The starting design is a nanobody against an ASCH domain-containing protein from Fibrobacter, and it sits with its three CDR loops against the target's strands and adjoining helices. All structures here are modelled, and every effect on binding comes from a calculation rather than a measurement.

Target: MKEILMSIHHKWAEMIYSGEKTLELRKTAPKALDGDGLKVYLYDTDLKSITGVIYVNFYHEITEITPKIVENSCVSLDEIEKYKAKGRGKLYGWEICGVDEYGPDWLYPEDLHIRRAPQSWQFVR

Starting design: QVQLQESGGGLVQAGGSLRVSCAASGRTLGKYTMAWFRQAPGKEREFLAAMTPFGSAFYGDSVRGRFTISRDYAKNSVDLQLDGLRPEDTAVYYCAAGKYYYSSRSWDNRGYWGQGTQVTVSS

The predicted pose of the binder on its target:
Amino acid sequence: MKEILMSIHHKWAEMIYSGEKTLELRKTAPKALDGDGLKVYLYDTDLKSITGVIYVNFYHEITEITPKIVENSCVSLDEIEKYKAKGRGKLYGWEICGVDEYGPDWLYPEDLHIRRAPQSWQFVR
Amino acid sequence: QVQLQESGGGLVQAGGSLRVSCAASGRTLGKYTMAWFRQAPGKEREFLAAMTPFGSAFYGDSVRGRFTISRDYAKNSVDLQLDGLRPEDTAVYYCAAGKYYYSSRSWDNRGYWGQGTQVTVSS
Repeated sequence: MKEILMSIHHKWAEMIYSGEKTLELRKTAPKALDGDGLKVYLYDTDLKSITGVIYVNFYHEITEITPKIVENSCVSLDEIEKYKAKGRGKLYGWEICGVDEYGPDWLYPEDLHIRRAPQSWQFVR
Repeated sequence: QVQLQESGGGLVQAGGSLRVSCAASGRTLGKYTMAWFRQAPGKEREFLAAMTPFGSAFYGDSVRGRFTISRDYAKNSVDLQLDGLRPEDTAVYYCAAGKYYYSSRSWDNRGYWGQGTQVTVSS
């Protein structure tokens, strides 16, 4: 299983841990996804800590923003359109199929041998 | 109270086809992954197929392209098409709904299960 460190704002992380947000939106995705999926450490940018992990077995390019995407991402249509318009106009949905919230002992990027959290996401090596 | 109700089981000859269906009642399961399992007497429950809320499908190794999962959003149901049936496919087929799964072997224990439908394949 490949491991990723992903930076995310606190409000989105809380919606993920509550089970309300089941689709995470990003401008990029890994080139290949093996049958094993991804373990994604969530770095909460407001708490400056790794507060849990998500598991992602599927991701896909989003070419049309449907009501299902709005509902499951918990991001408004306007916000999604603004986000997609930045950069090169590509948008990917990372399907969240599992969640493990840490507590009370959070982790930090140094625990993954990473000096600082990424702007969006990076592989853990 | 959520209920999952399977239908479409029965007796079929080897090489034949059958479609089993699972309907949800009580509420929609729009954020759930829907899955099919089976269990033969004296064997462990076996994962067959699942479909995520977004239409992504994945299958257990034993079915190797013989089974196809599909979802009918209008009927709030999930179907499993069983093709190329063999006597060893004889089992009770269970529908399941889970919000989380960590692998094909780690199904969500907090989800819902149907009562099962018997599929019998004669030689």

Residues are numbered sequentially along each chain, not by an antibody scheme. In CDR3, Tyr100, Tyr101 and Tyr102 lie along the target strand from Cys97 to Val99. In CDR2, Phe54 rests between strands and a helix, while Thr52 and Ser56 hydrogen-bond to target Glu95. CDR1 makes contact through Lys31. Each new design is built from and compared with the best so far, called the working design.

## Design 1: Y100H

Tyr100 in CDR3 lies against target Cys97, Gly98 and Val99. With histidine here, predicted affinity is far lower. No reliable bound pose emerges, but the smaller, more polar ring probably covers this strand less well.

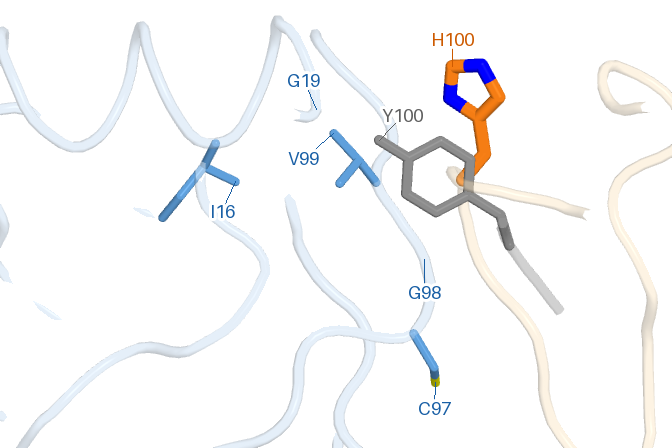
Y100H near target Cys97, Gly98 and Val99, with the old side chain gray, the new one orange and target residues blue. Throughout, dashed lines are the polar contacts of just the one model drawn; the text follows the consensus of the predictions, so the two can differ.

## Design 2: F58Y/Y100H

The same histidine is paired with a hydroxyl added to binder Phe58, a CDR2 residue that touches the target's own Phe58. This design is expected to be a much weaker binder. Its placement is uncertain, and since Y100H alone was already costly, little can be learned about F58Y.

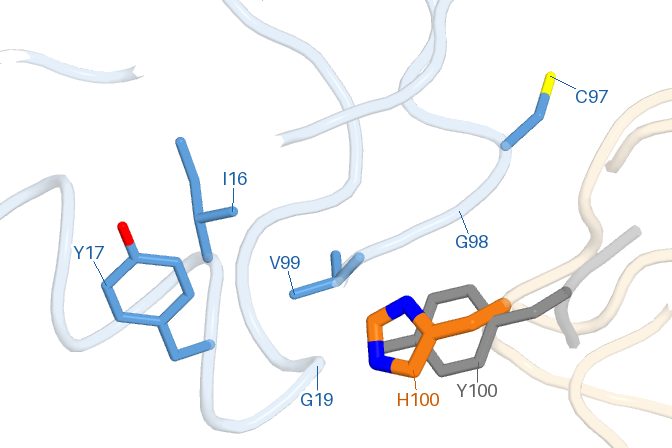
Y100H with target Ile16, Tyr17, Gly19 and Cys97 to Val99.

## Design 3: K31H/P53E

Binder Lys31 hydrogen-bonds to the backbone of target Glu20 and leans on target Glu71, while the backbone of Pro53 in CDR2 bonds to target Lys68. Changing both is predicted to be very damaging. The complex cannot be modelled with confidence. Removing a positive charge and adding a negative one near glutamates may be unfavorable, as may losing proline's rigidity.

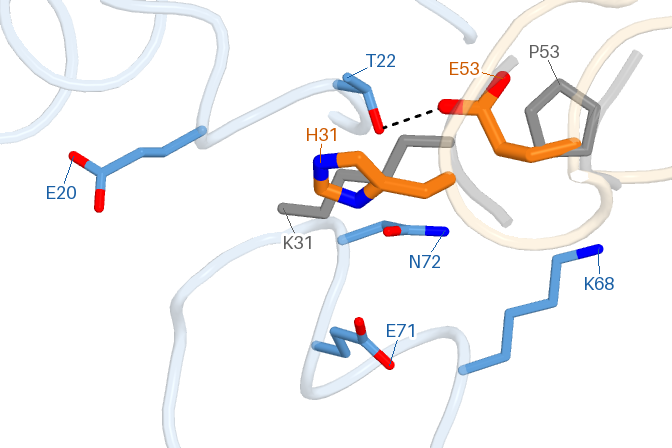
K31H and P53E with target Glu20, Lys68, Glu71 and Asn72.

## Design 4: Y102G/D108E

In CDR3, Tyr102 contacts target Tyr55 and Gly98 and hydrogen-bonds to the backbone of target Val99, whereas Asp108 has no lasting partner. Predicted affinity is much lower for the pair, with no dependable pose. Glycine removes the side chain and loosens the loop, a plausible cause, though D108E may contribute.

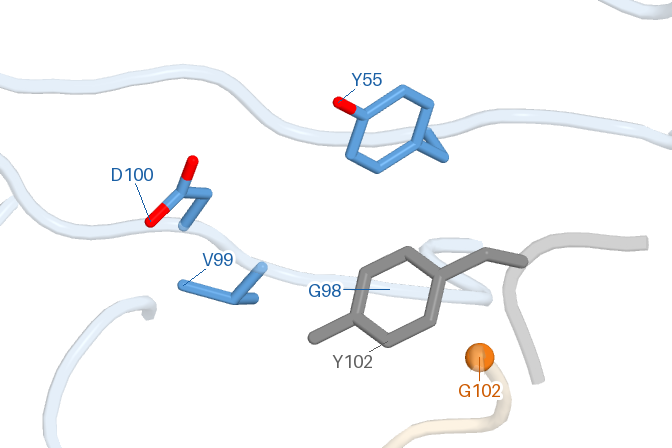
Y102G with target Tyr55, Gly98, Val99 and Asp100.

## Design 5: K99R

Lys99 in CDR3 donates a hydrogen bond to the backbone of Gly19, in a target loop. Arginine keeps the charge and is predicted to be damaging. It forms a salt bridge with target Glu20 instead, and binder Tyr101 gains a backbone bond to target Gly98. Perhaps these do not repay the lost bond: a salt bridge exposed to water is often worth little.

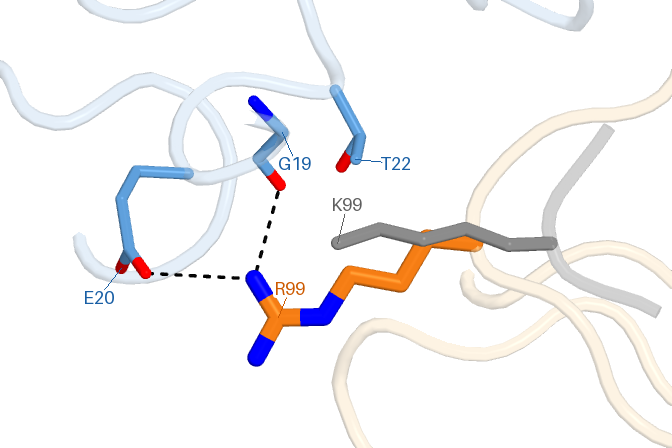
K99R with target Gly19, Glu20 and Thr22.

## Design 6: A57K/K99R

Here K99R is joined by a lysine replacing CDR2 Ala57, which only grazes target Phe58. A far weaker binder is expected, and no convincing complex is found. The drop exceeds that for K99R alone, suggesting that a long, charged side chain at position 57 adds to the harm.

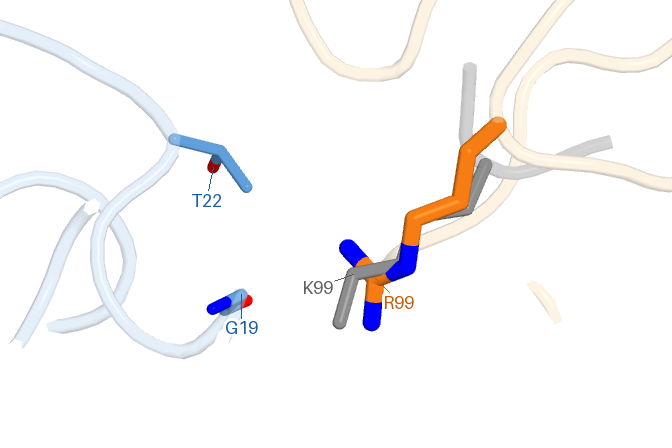
K99R, overlaid on the working design's pose, with target Gly19 and Thr22.

## Design 7: Y102F

This mutation keeps the ring that meets target Tyr55 and Gly98 but removes the hydroxyl that reaches the backbone of target Val99. Predicted affinity is far lower, and the binding mode is unresolved. The hydroxyl appears to matter, although not necessarily through that particular bond.

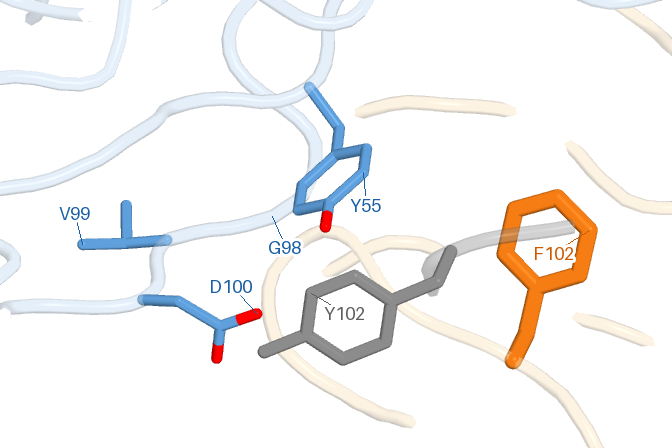
Y102F, overlaid on the working design's pose, with target Tyr55, Gly98 and Val99.

## Design 8: K31R/S103H

Binder Lys31 touches target Glu20 and Glu71, while Ser103 in CDR3 makes no persistent contact. The pair is predicted to be advantageous and enters the working design.

Arg31 gives up target Glu20 for the helix, where it lies against Glu71, forms a salt bridge with it, and hydrogen-bonds to its backbone and to Asn72. His103 finds no steady partner. Binder Arg27 also gains a salt bridge to target Glu71, and binder Tyr102 gains packing and a backbone bond with target Cys97. Arginine's broad, charged tip can serve several acceptors at once, which may explain the gain, but neither mutation is tested alone.

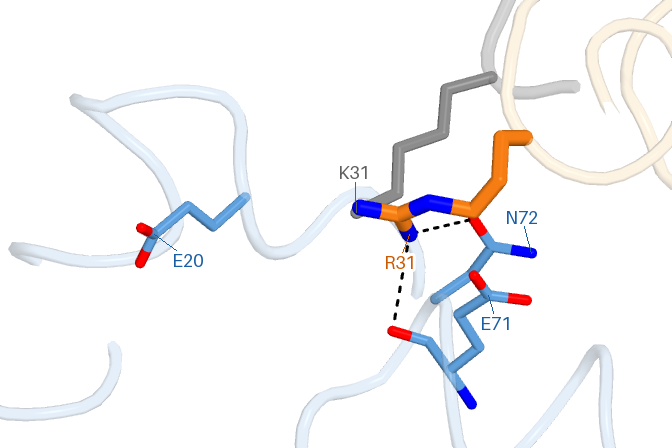
K31R with target Glu20, Glu71 and Asn72.

## Design 9: T52I/Y100R

Binder Thr52 hydrogen-bonds to target Glu95. Binder Tyr100 now bonds to the backbone of target Ile16 and covers target Gly19 and Ile96 to Val99. Replacing both is expected to give a much weaker binder, and leaves no trustworthy pose. Isoleucine cannot make threonine's hydrogen bond, and arginine lacks the aromatic ring, so either could be responsible.

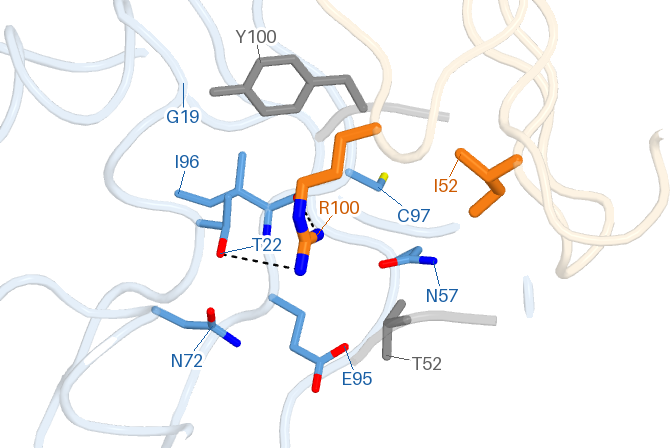
T52I and Y100R with target Gly19, Glu95, Ile96 and Cys97.

## Design 10: G30Q/R105M

The backbone of Gly30 in CDR1 hydrogen-bonds to target Asn72, and Arg105 in CDR3 has no regular contact. These mutations are predicted to be strongly damaging. Without a clear pose the cause stays open, though CDR1 may need a backbone shape that glycine adopts most easily.

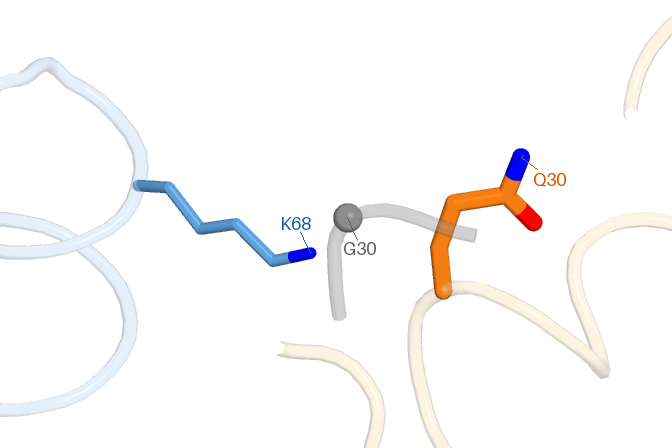
G30Q beside target Lys68.

## Design 11: Y100H

Histidine now replaces Tyr100 in the K31R/S103H background, where the tyrosine reaches target Ile16, Gly19 and Ile96 to Val99. Predicted affinity is lower. His100 holds on to target Cys97, Gly98 and Val99 but loses the rest, while binder Phe54 picks up target Ile69. The shorter side chain seems unable to span the whole patch.

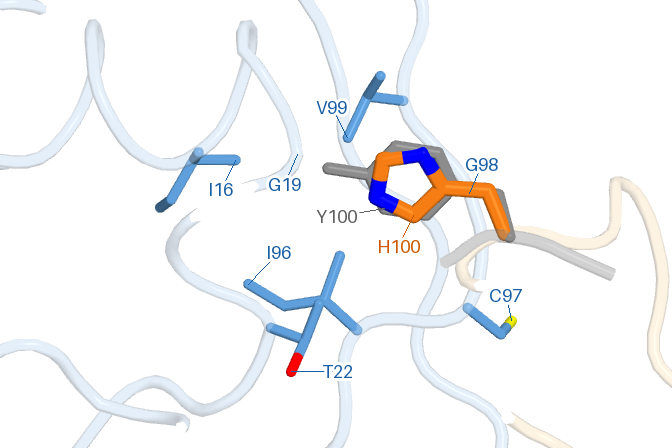
Y100H with target Ile16, Gly19 and Ile96 to Val99.

## Design 12: S106Y

Ser106 in CDR3 has no stable contact with the target. With tyrosine here, the design is expected to be a stronger binder, and S106Y joins K31R/S103H in the working design. Tyr106 has no stable contact either, so the contacts do not explain the gain. An effect on the loop's shape is one possibility.

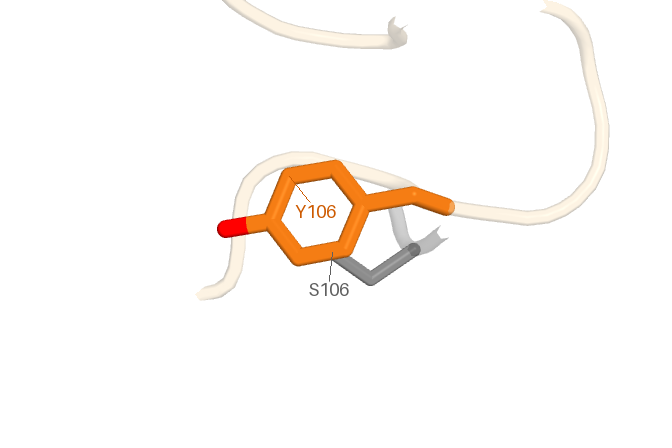
S106Y, with the previous binder overlaid on the new pose and no target residue near enough to draw.

## Design 13: F54L/F58N

Binder Phe54 nestles among target Leu23, His60, Lys68, Ile69, Asn72 and Glu95, and binder Phe58 meets target Phe58. Without these two CDR2 rings, predicted affinity is much lower.

Leu54 retains only target Leu23, Lys68 and Glu95. Asn58 still touches target Phe58, but binder Thr52 no longer does, and binder Gly30 and Arg31 lose their bonds to target Asn72. New CDR3 contacts with target Thr22, Tyr55 and Ile96 apparently cannot offset the looser fit.

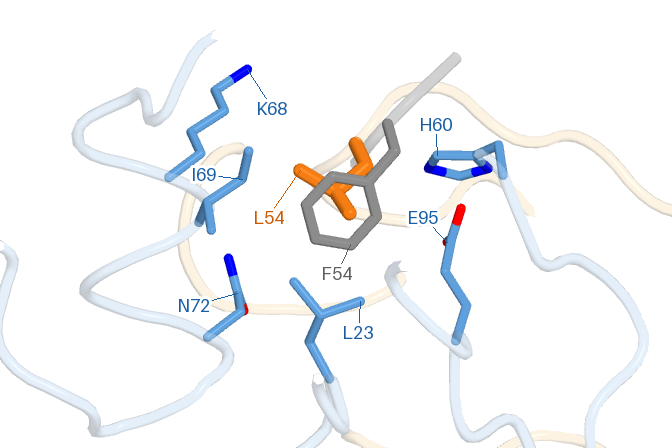
F54L with target Leu23, His60, Lys68, Ile69, Asn72 and Glu95.

## Design 14: Y102F

In the current working design, Tyr102 rests on target Tyr55 and pairs its backbone with that of target Cys97. Removing its hydroxyl is again predicted to be very damaging, with no settled pose. Phenylalanine could in principle make both contacts, so they do not account for the loss.

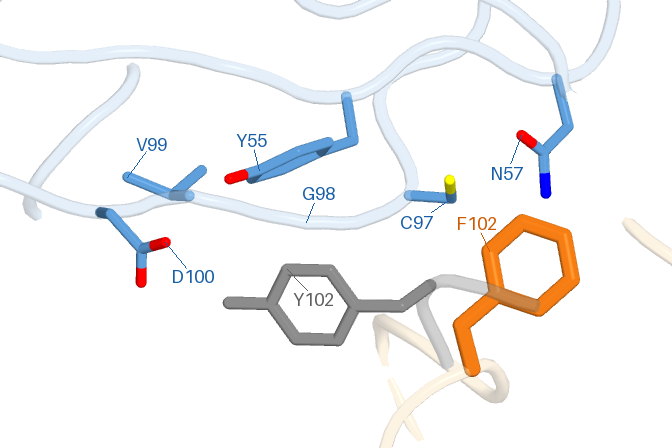
Y102F, overlaid on the working design's pose, with target Tyr55, Asn57 and Cys97 to Asp100.

## Design 15: F54L

Leucine alone now replaces the binder ring lodged between the target's strands and helix. A far weaker binder is expected. Contacts with target His60, Ile69 and Asn72 disappear, as do the bonds from CDR1 to target Asn72 and from binder Pro53 to target Lys68, although binder Tyr73 now touches that lysine. The large, flat ring probably both fills this site and positions its neighbors.

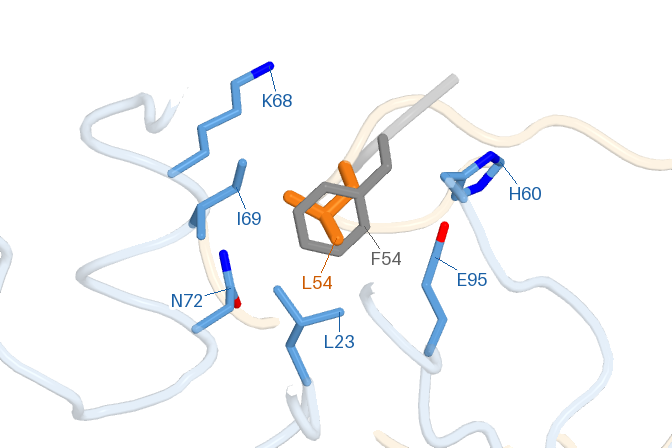
F54L among target Leu23, His60, Lys68, Ile69, Asn72 and Glu95.

## Design 16: F54L/Y100H

This design changes both binder Phe54, beside the target helix, and binder Tyr100, on target Cys97 to Val99. Predicted affinity is far lower, and the nanobody cannot be placed reliably. Each mutation was unfavorable alone, and together they probably loosen two separate anchors.

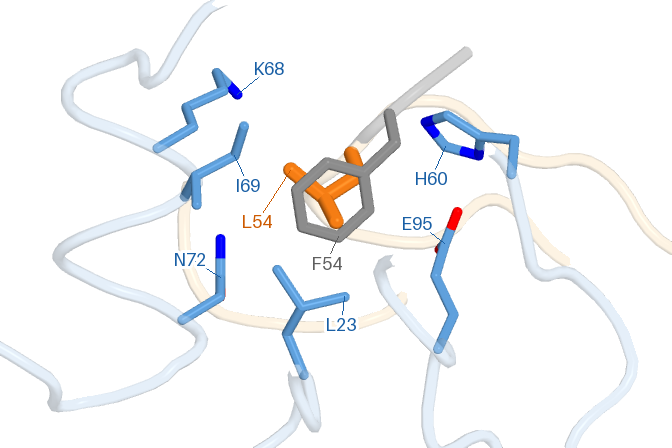
F54L with target residues including Leu23, His60, Lys68 and Asn72.

## Design 17: Y102S

Serine replaces binder Tyr102, whose ring lies on target Tyr55 and whose backbone bonds to target Cys97. The mutation is predicted to be damaging, though less so than Y102F. The backbone bond survives, but the Tyr55 contact goes, and binder Thr52 parts from target Phe58. Taken with the phenylalanine results, this suggests that both ring and hydroxyl are useful here.

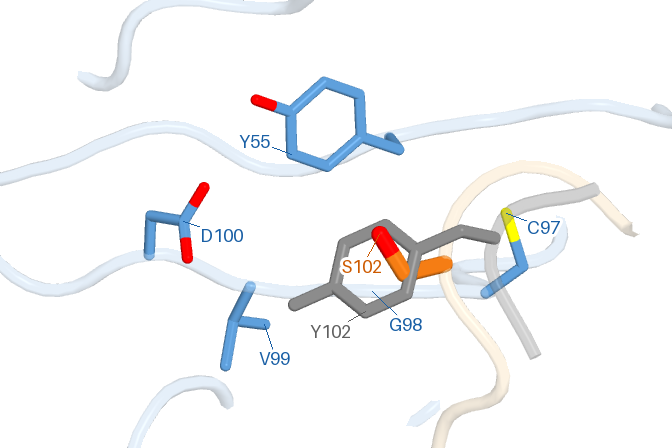
Y102S with target Tyr55 and Cys97 to Asp100.

## The final design

The best design overall is design 12, carrying K31R/S103H/S106Y. Its predicted affinity is far higher than that of the starting design, and its interface is modelled with moderate confidence.

Final sequence: QVQLQESGGGLVQAGGSLRVSCAASGRTLGRYTMAWFRQAPGKEREFLAAMTPFGSAFYGDSVRGRFTISRDYAKNSVDLQLDGLRPEDTAVYYCAAGKYYYHSRYWDNRGYWGQGTQVTVSS

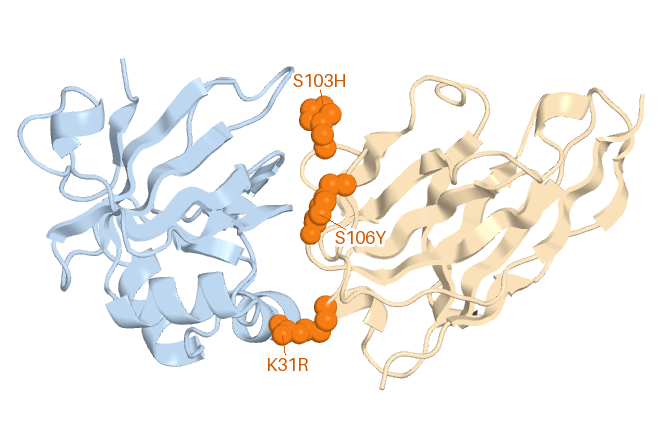
The final complex, with the target pale blue, the binder pale orange and the side chains changed by K31R/S103H/S106Y as orange spheres.

## What this target wants

The predictions favor a binder with large aromatic anchors: phenylalanine at 54 between the target's strands and helix, and tyrosines at 100 and 102 along the strand where binder residues 101 and 102 pair their backbones with target Cys97.

Around these, they favor well-placed polar groups: small hydroxyl side chains at 52 and 56 for target Glu95, and lysine at 99 for the backbone of target Gly19. Arginine at 31, favored together with histidine at 103, suits target Glu71 and Asn72. Tyrosine at 106 shows that a position without steady contact can still raise predicted affinity.

The predictions argue against shrinking the anchors, removing the hydroxyl at 102, or exchanging Lys99 for arginine. Binder Gly30, Thr52, Pro53, Ala57 and Phe58 are also prudent to keep, although they were changed only alongside other positions.